A nanobody against a globin-coupled chemotaxis protein

The target is a globin-coupled methyl-accepting chemotaxis protein from Roseobacteraceae, possibly a single domain of it, and the binder is a nanobody (VHH) of 124 residues. All structures and outcomes here are computed predictions, untested by experiment.

Target sequence: MLAVKQISLVRNDFRRLAPVRPEMFKRFYERLFEIAPHTRDLYSESLTEEAIRVNGLLEIAFLSLDHPQAMFATLHTLGRDFSGFGIWETQSDLVVDLLVEVFAEFGGEDWGTELEKAWHSVLSFIAQGMKEGVVPKGAIA

Starting design: EVQLVESGGGLVQPGGSLRLSCAASGFRFRLRGMSWVRQAPGKGLEWIGRIEPYGDTDYNPSLESLVTISRDNSKNTLYLQMNSLRAEDTATYYCAKDVFHFEGNELYYGMDVWGQGTTVTVSS

Here is the predicted structure of the unmutated complex.
Amino acid sequence: MLAVKQISLVRNDFRRLAPVRPEMFKRFYERLFEIAPHTRDLYSESLTEEAIRVNGLLEIAFLSLDHPQAMFATLHTLGRDFSGFGIWETQSDLVVDLLVEVFAEFGGEDWGTELEKAWHSVLSFIAQGMKEGVVPKGAIA
Amino acid sequence: EVQLVESGGGLVQPGGSLRLSCAASGFRFRLRGMSWVRQAPGKGLEWIGRIEPYGDTDYNPSLESLVTISRDNSKNTLYLQMNSLRAEDTATYYCAKDVFHFEGNELYYGMDVWGQGTTVTVSS
Repeated sequence: MLAVKQISLVRNDFRRLAPVRPEMFKRFYERLFEIAPHTRDLYSESLTEEAIRVNGLLEIAFLSLDHPQAMFATLHTLGRDFSGFGIWETQSDLVVDLLVEVFAEFGGEDWGTELEKAWHSVLSFIAQGMKEGVVPKGAIA
Repeated sequence: EVQLVESGGGLVQPGGSLRLSCAASGFRFRLRGMSWVRQAPGKGLEWIGRIEPYGDTDYNPSLESLVTISRDNSKNTLYLQMNSLRAEDTATYYCAKDVFHFEGNELYYGMDVWGQGTTVTVSS
């Protein structure tokens, strides 16, 4: 079960990361392009602009976790809004894993196994919700 | 693209030992759980065990005394050590990558990508 404690750990860490998020998300895209070079062709905007978009996505996703009545609809909408590049739709595990690695790189003294597992679980939950917004639930079954 | 390639299979005598390897690419091996599964000729799939990203293992109780799963994150390689092999251990051995699956907010692990397998034959 996605525990309230895990959500709390992630939110607190994300708030702590606020001063470094622009560089952190640019680092994410740099690693993505190293591991999956073909993905570079999917992005026409500057990495600064892409970092702003990813940050905004995560802020909205984390707010939605407090509102279970609207949570899945919000995640579905986020999935559709970000569907134009295909990477998260077909390689969501890679996106999640790279984000976790980048957060660990910027995690400082407080980064440990519990926080890493929390990030991995919460981001995987968000990614699954976004993916469901692109592919209707009944079509998956 | 995720790829898993098993190796190390072959012919071994009863009572012998064998170590299988699974080379992984196309994903962040360090962050994913991995499983071993086998299929004896003419039989269904039998789960052997899994190893979490941080090294904790979970085994099929019927095989626990015979097998050890380990991983080397620096080489992106999963291992299965088998000891005291018997004729009934003859099978094709597969490795598989775990994936998170949520039903509501409950977390389960599935296996989404499998290797092609490596065949172990235990015969005198």

Residues are numbered sequentially along each chain, not by an antibody scheme, and belong to the binder unless assigned to the target.

The starting design lies against a mostly helical surface with an acidic patch. In CDR1, R28 forms a salt bridge with target E101, R30 with target E116, and R32 with target D93 and D97, while L31 rests against target D97, V100 and E101. In CDR2, Y54 lies on target T113 and K117 and hydrogen bonds to target E116. In CDR3, K97 pairs with target D93, which also has the like charge of binder D112 nearby. F100 and F102 cover a helical stretch from target H120 to Q128, and the backbone of N105 bonds to that of target L2.

1. The candidate V99D puts a carboxylate in CDR3, replacing a valine that grazes target D93. It is predicted to be a far worse binder than the incumbent, the best design so far, which here is the starting design. No reliable bound arrangement emerges. Repulsion is the likely cause, since the change adds an acid beside target D93, already close to binder D112.

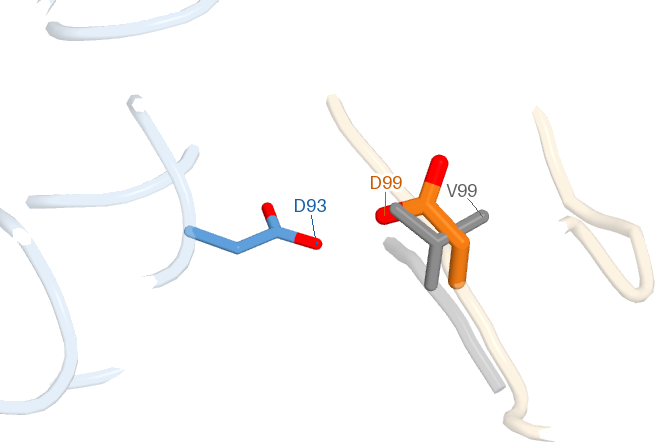
V99D beside target D93, overlaid on the earlier pose, with the old side chain gray, the new one orange and the target blue. In every panel, a dashed line is a polar contact in that particular model; the text counts only contacts that most of the models share.

2. N105D alters the CDR3 residue whose backbone bonds to target L2. Carrying it, the binder forms a predicted interaction far weaker than the incumbent's, and its position becomes uncertain. Aspartate could make the same backbone bond, so the added charge may be responsible.

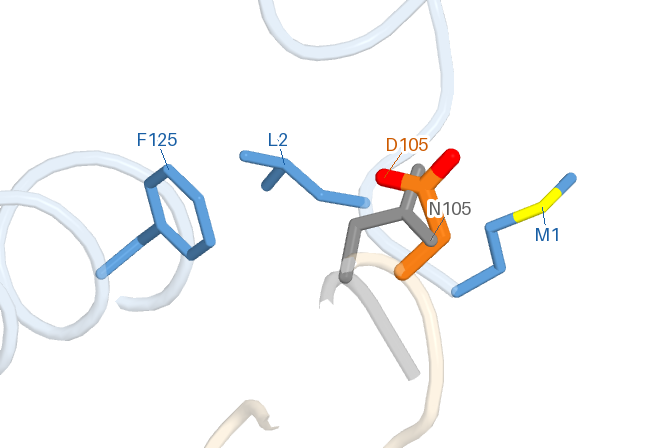
N105D overlaid on the earlier pose, with target M1, L2 and F125.

3. E106N neutralizes a CDR3 glutamate in light contact with target M1. Computed affinity falls sharply, and the candidate cannot be placed with confidence. So slight a contact does not explain so large a loss.

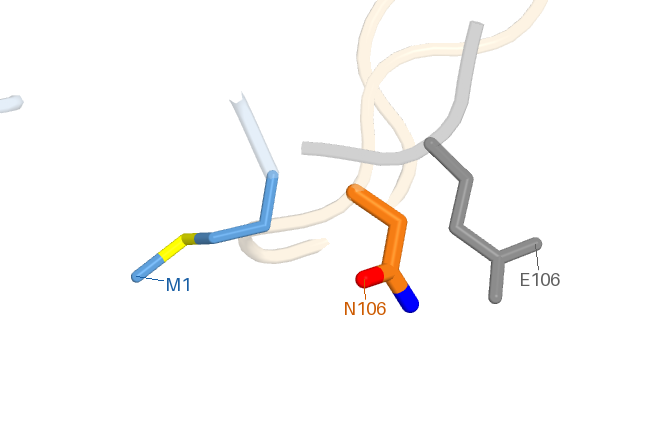
E106N beside target M1.

4. V99T exchanges a methyl for a hydroxyl on the valine that grazes target D93. Predicted binding improves greatly, and the candidate becomes the incumbent. T99 hydrogen bonds to target D93, which suggests that the carboxylate rewards a donor of valine's size and shape. The surroundings also adjust: R32 and the backbone of L31 gain hydrogen bonds to target H120, while F100 leaves that histidine and reaches target S92.

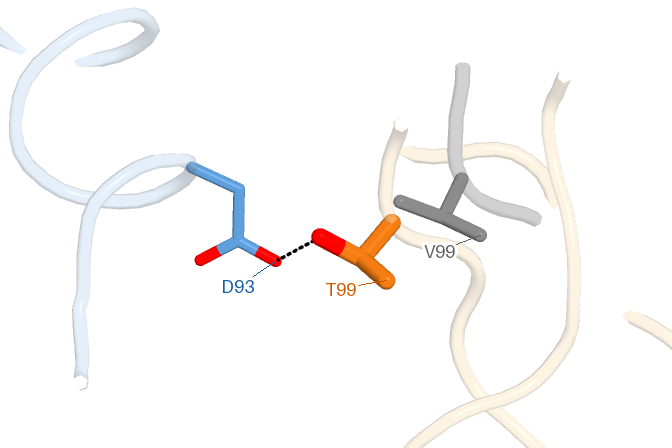
V99T beside target D93.

5. F100Q substitutes an amide for a CDR3 ring that now touches target S92, D93, V96, S124, A127 and Q128. The candidate is modelled as about as good a binder as the incumbent, which stays. Q100 hydrogen bonds to target H120 and rests on target S124. The backbone bonds from F102 to target Q128 and from N105 to target L2 reappear, though L31 and F102 lose some contacts. Polar gains plausibly offset the lost packing.

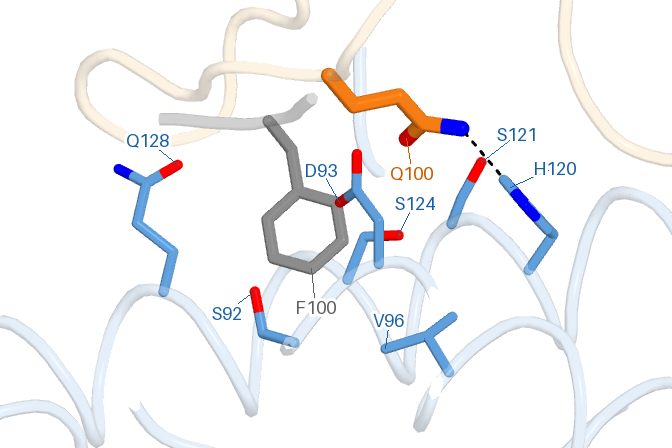
F100Q among target S92, D93, V96, H120, S124 and Q128.

6. K97A, L107Q and Y109H come together in CDR3. K97 pairs with target D93, L107 leans on target S124, and Y109 skims target H120 and S124. With these changes, the predicted interaction is far weaker than the incumbent's, and no dependable pose results. Loss of the salt bridge is a reasonable suspect, but its effect cannot be separated from the others.

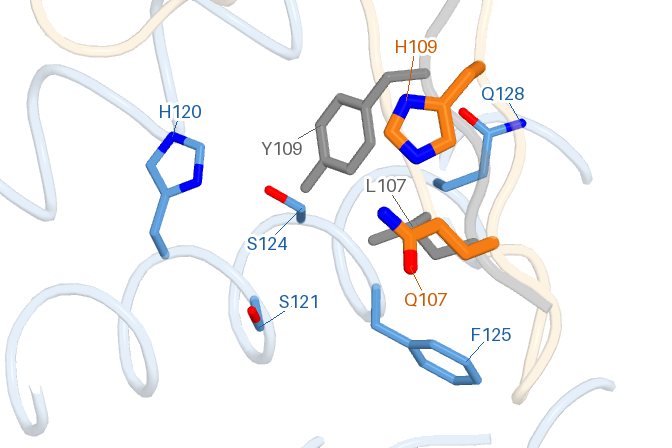
L107Q and Y109H overlaid on the earlier pose, with target H120, S121, S124, F125 and Q128.

7. R28F, D58E and H101Y span all three CDRs. R28 lies along target I35, L94, D97 and L98 and pairs with target E101, D58 has no lasting contact, and H101 brushes target Q128. Predicted affinity increases, and all three changes pass into the new incumbent. F28 covers the same residues without the salt bridge, and R30 now pairs with target E101. L31 gains target E116 in place of target H120, and F100 returns to that histidine from target S92 and D93. E58 and Y101 remain peripheral. A ring probably suits the target's isoleucine and leucines better than arginine does, although no candidate isolates R28F.

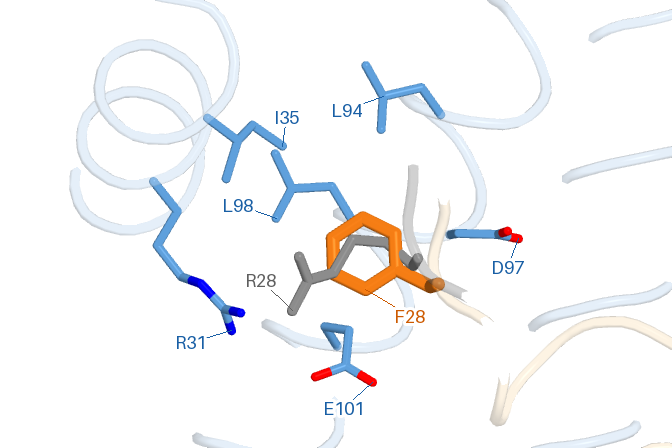
R28F with target R31, I35, L94, D97, L98 and E101.

8. Y54A removes the CDR2 side chain that lies on target T113 and K117 and bonds to target E116. Predicted binding worsens severely, leaving the complex without a trustworthy arrangement. Alanine presumably replaces neither the ring's surface nor the hydroxyl's bond.

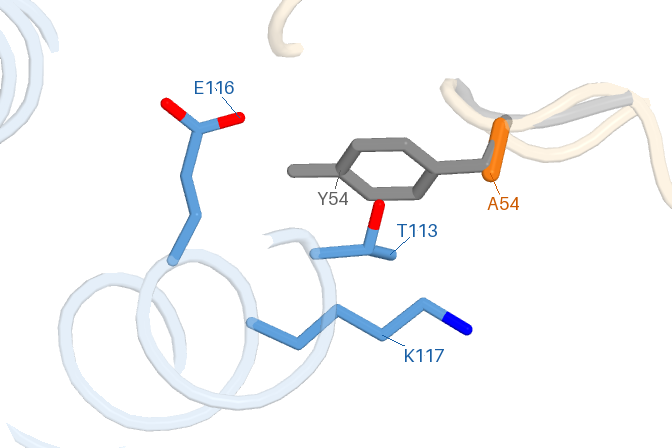
Y54A overlaid on the earlier pose, with target T113, E116 and K117.

9. F100L puts a branched aliphatic group in place of the ring against target H120, S121 and S124. The candidate is a worse predicted binder than the incumbent. Of those contacts L100 keeps only target S124, although its backbone bonds to target Q128 and L107 gains target F125. Since glutamine is tolerated in an earlier background, hydrophobicity alone seems insufficient. Reaching target H120, by ring or by hydrogen bond, may matter more.

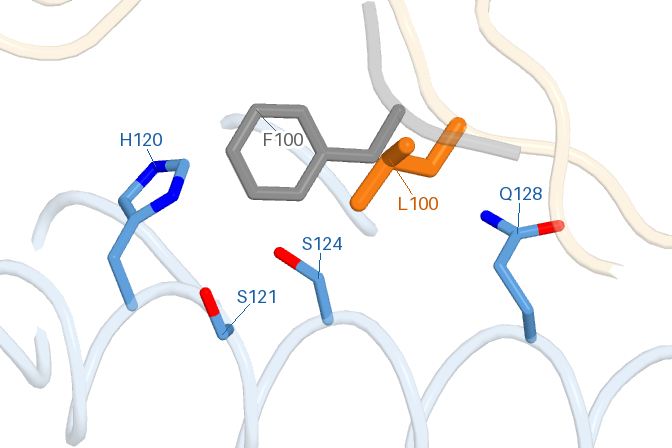
F100L with target H120, S121, S124 and Q128.

10. L31I and R32K in CDR1 accompany E106R in CDR3. L31 sits against target D97, V100, E101 and E116, R32 bridges target D93 and D97 and bonds to target H120, and E106 grazes target M1. The resulting binder is expected to interact far more weakly than the incumbent, and it finds no secure placement. Lysine keeps the charge but may be unable to span the partners of arginine's broad guanidinium group. The other changes could also contribute, especially as E106N alone is costly.

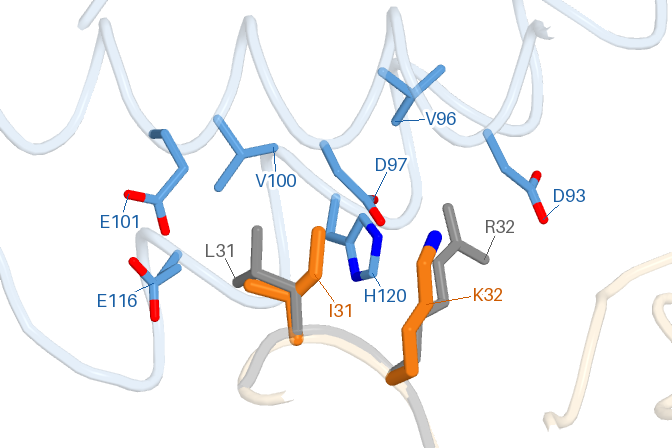
L31I and R32K overlaid on the earlier pose, with target D93, D97, V100, E101, E116 and H120.

11. Y54F deletes only the hydroxyl that bonds to target E116, sparing the ring that meets target T113 and K117. Computed affinity decreases, though less than with alanine. F54 retains the ring contacts and loses the hydrogen bond. The comparison suggests that ring and hydroxyl each contribute.

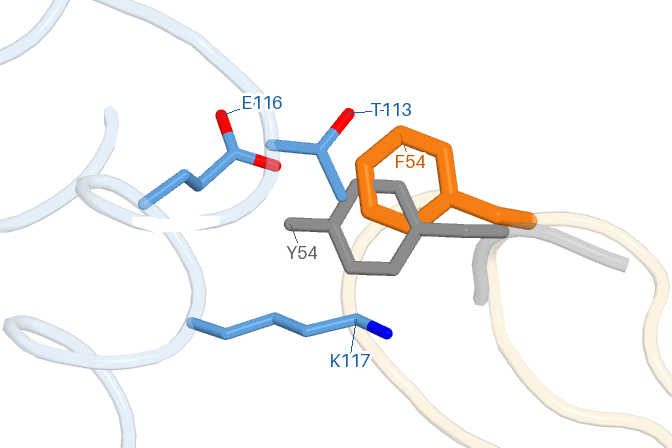
Y54F with target T113, E116 and K117.

12. K97H replaces the lysine paired with target D93. Modelled binding worsens greatly, and the binding geometry is unresolved. Histidine is shorter and mostly uncharged at neutral pH, so it probably cannot sustain the salt bridge. This supports the suspicion about K97A in candidate 6.

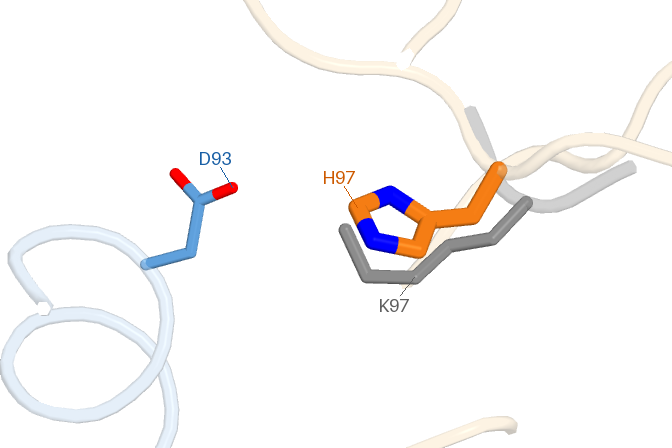
K97H beside target D93.

13. Y54V sets a small, branched side chain where tyrosine engages target T113, E116 and K117. The candidate is predicted to be a far worse binder than the incumbent and has no well-defined pose. As with alanine, a short nonpolar group seems unable to stand in for the ring and its hydroxyl.

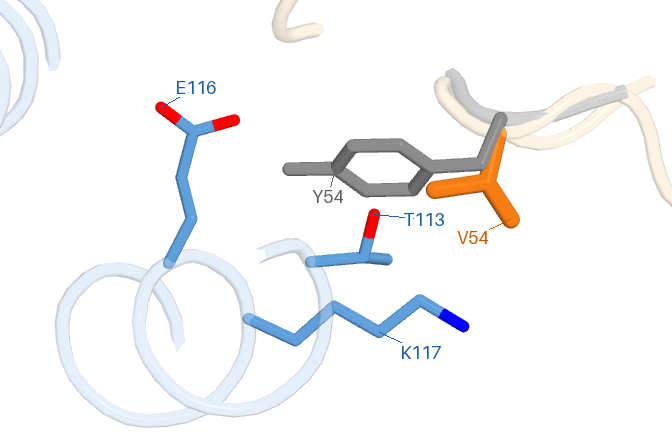
Y54V overlaid on the earlier pose, with target T113, E116 and K117.

14. Y101F, N105D and L107I all fall in CDR3. Y101 and L107 lightly touch target Q128 and M1 respectively, and N105 makes its backbone bond to target L2. Carrying these changes, the binder forms a weaker predicted interaction than the incumbent. D105 keeps the backbone bond and rests against target M1, while F101 and I107 make only marginal contacts. The direction agrees with N105D alone, but the contacts explain neither the loss nor its smaller size here.

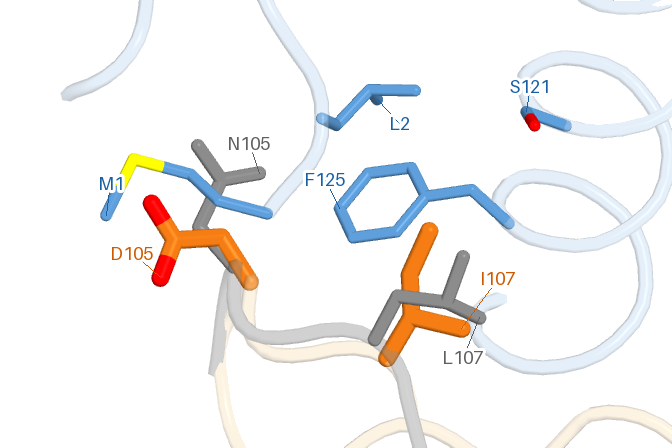
N105D and L107I with target M1, L2, S121 and F125.

15. N105L gives a nonpolar side chain to the residue that holds target L2 through its backbone. Predicted affinity rises, and this candidate becomes the incumbent. L105 preserves the backbone bond and nestles against target L2 and F125. Burying leucine between these hydrophobic groups is the likely gain, and the same surroundings could account for the poor showing of aspartate.

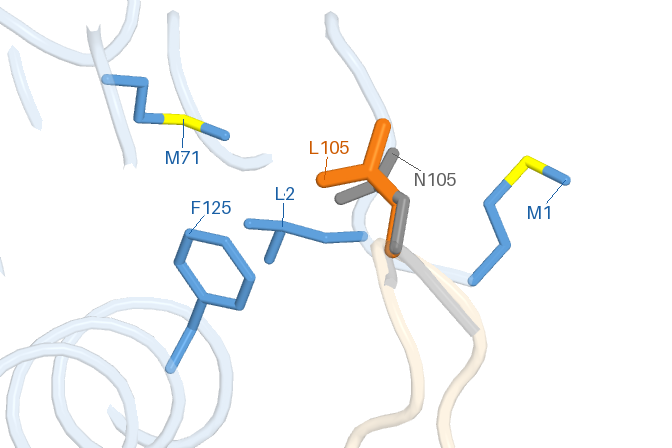
N105L with target M1, L2, M71 and F125.

16. Y54E, T99V and G104A are combined. Y54 engages target T113, E116 and K117, T99 bonds to target D93, and G104 skims target F72 and F125. Predicted binding worsens greatly. E54 still lies on target T113 and K117, and both it and binder E52 form salt bridges with that lysine, while A104 stays marginal. The hydrogen bonds to target E116 and D93 are gone, however, and the new charge pairs apparently fail to compensate, in keeping with candidates 4 and 11.

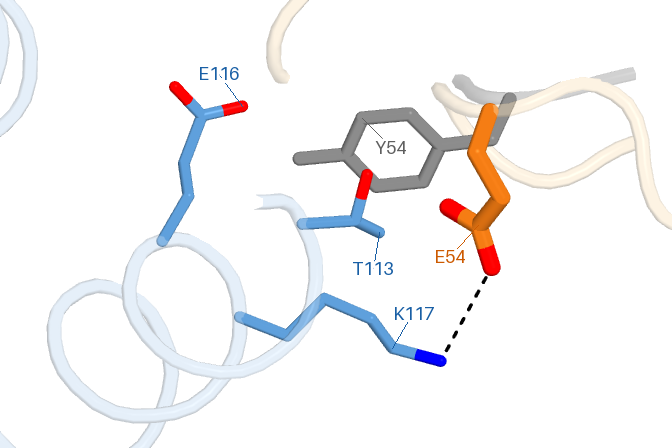
Y54E with target T113, E116 and K117.

17. Y101D, F102Y and E106L alter CDR3. Y101 brushes target Q128, F102 covers target S124, F125 and Q128 with a backbone bond to the last, and E106 now rests on target M1. The candidate is modelled as a far worse binder than the incumbent. Y102 keeps the packing and bonds to the backbone of target S121, but loses the bond to target Q128. D101 has no stable contact, L106 only grazes target M1, and L105 lets go of target L2. The loop seems to shift, though no single change can be blamed.

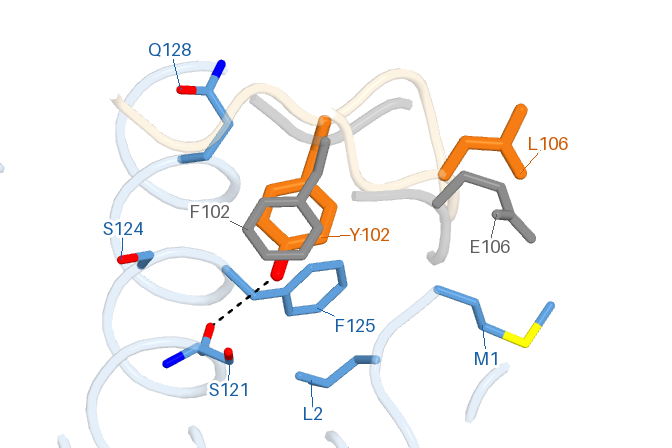
F102Y and E106L with target M1, L2, S121, S124, F125 and Q128.

The best design overall is candidate 15, which carries R28F, D58E, V99T, H101Y and N105L. It is predicted to bind far better than the starting design, and its interface is modelled with confidence.

Final design: EVQLVESGGGLVQPGGSLRLSCAASGFFFRLRGMSWVRQAPGKGLEWIGRIEPYGDTEYNPSLESLVTISRDNSKNTLYLQMNSLRAEDTATYYCAKDTFYFEGLELYYGMDVWGQGTTVTVSS

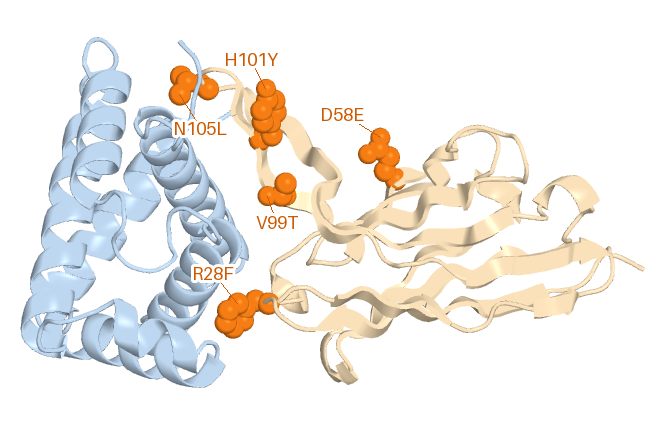
The final complex, with the target pale blue, the binder pale orange and the side chains that differ from the start as orange spheres.

At the target's acidic patch, the predictions favor positive charges and hydrogen bond donors: R32, K97 and T99 around target D93, and R30 by target E101 and E116. They favor tyrosine at position 54, with its ring on target T113 and K117 and its hydroxyl at target E116. Nonpolar side chains complete the interface, with F28 by target I35, L94 and L98, L31 by target V100, F100 and F102 along the helix bearing target S124, and L105 against target L2 and F125. Position 100 also accepts glutamine in the background tested. Single changes support the choices at 54, 97, 99, 100 and 105, whereas the rest depend on contacts or combined changes.

The predictions disfavor aspartate at 99 or 105, small side chains at 54, leucine at 100 and loss of the lysine at 97. They also favor leaving E106 in place, since every candidate that replaces it fares far worse despite its modest contact.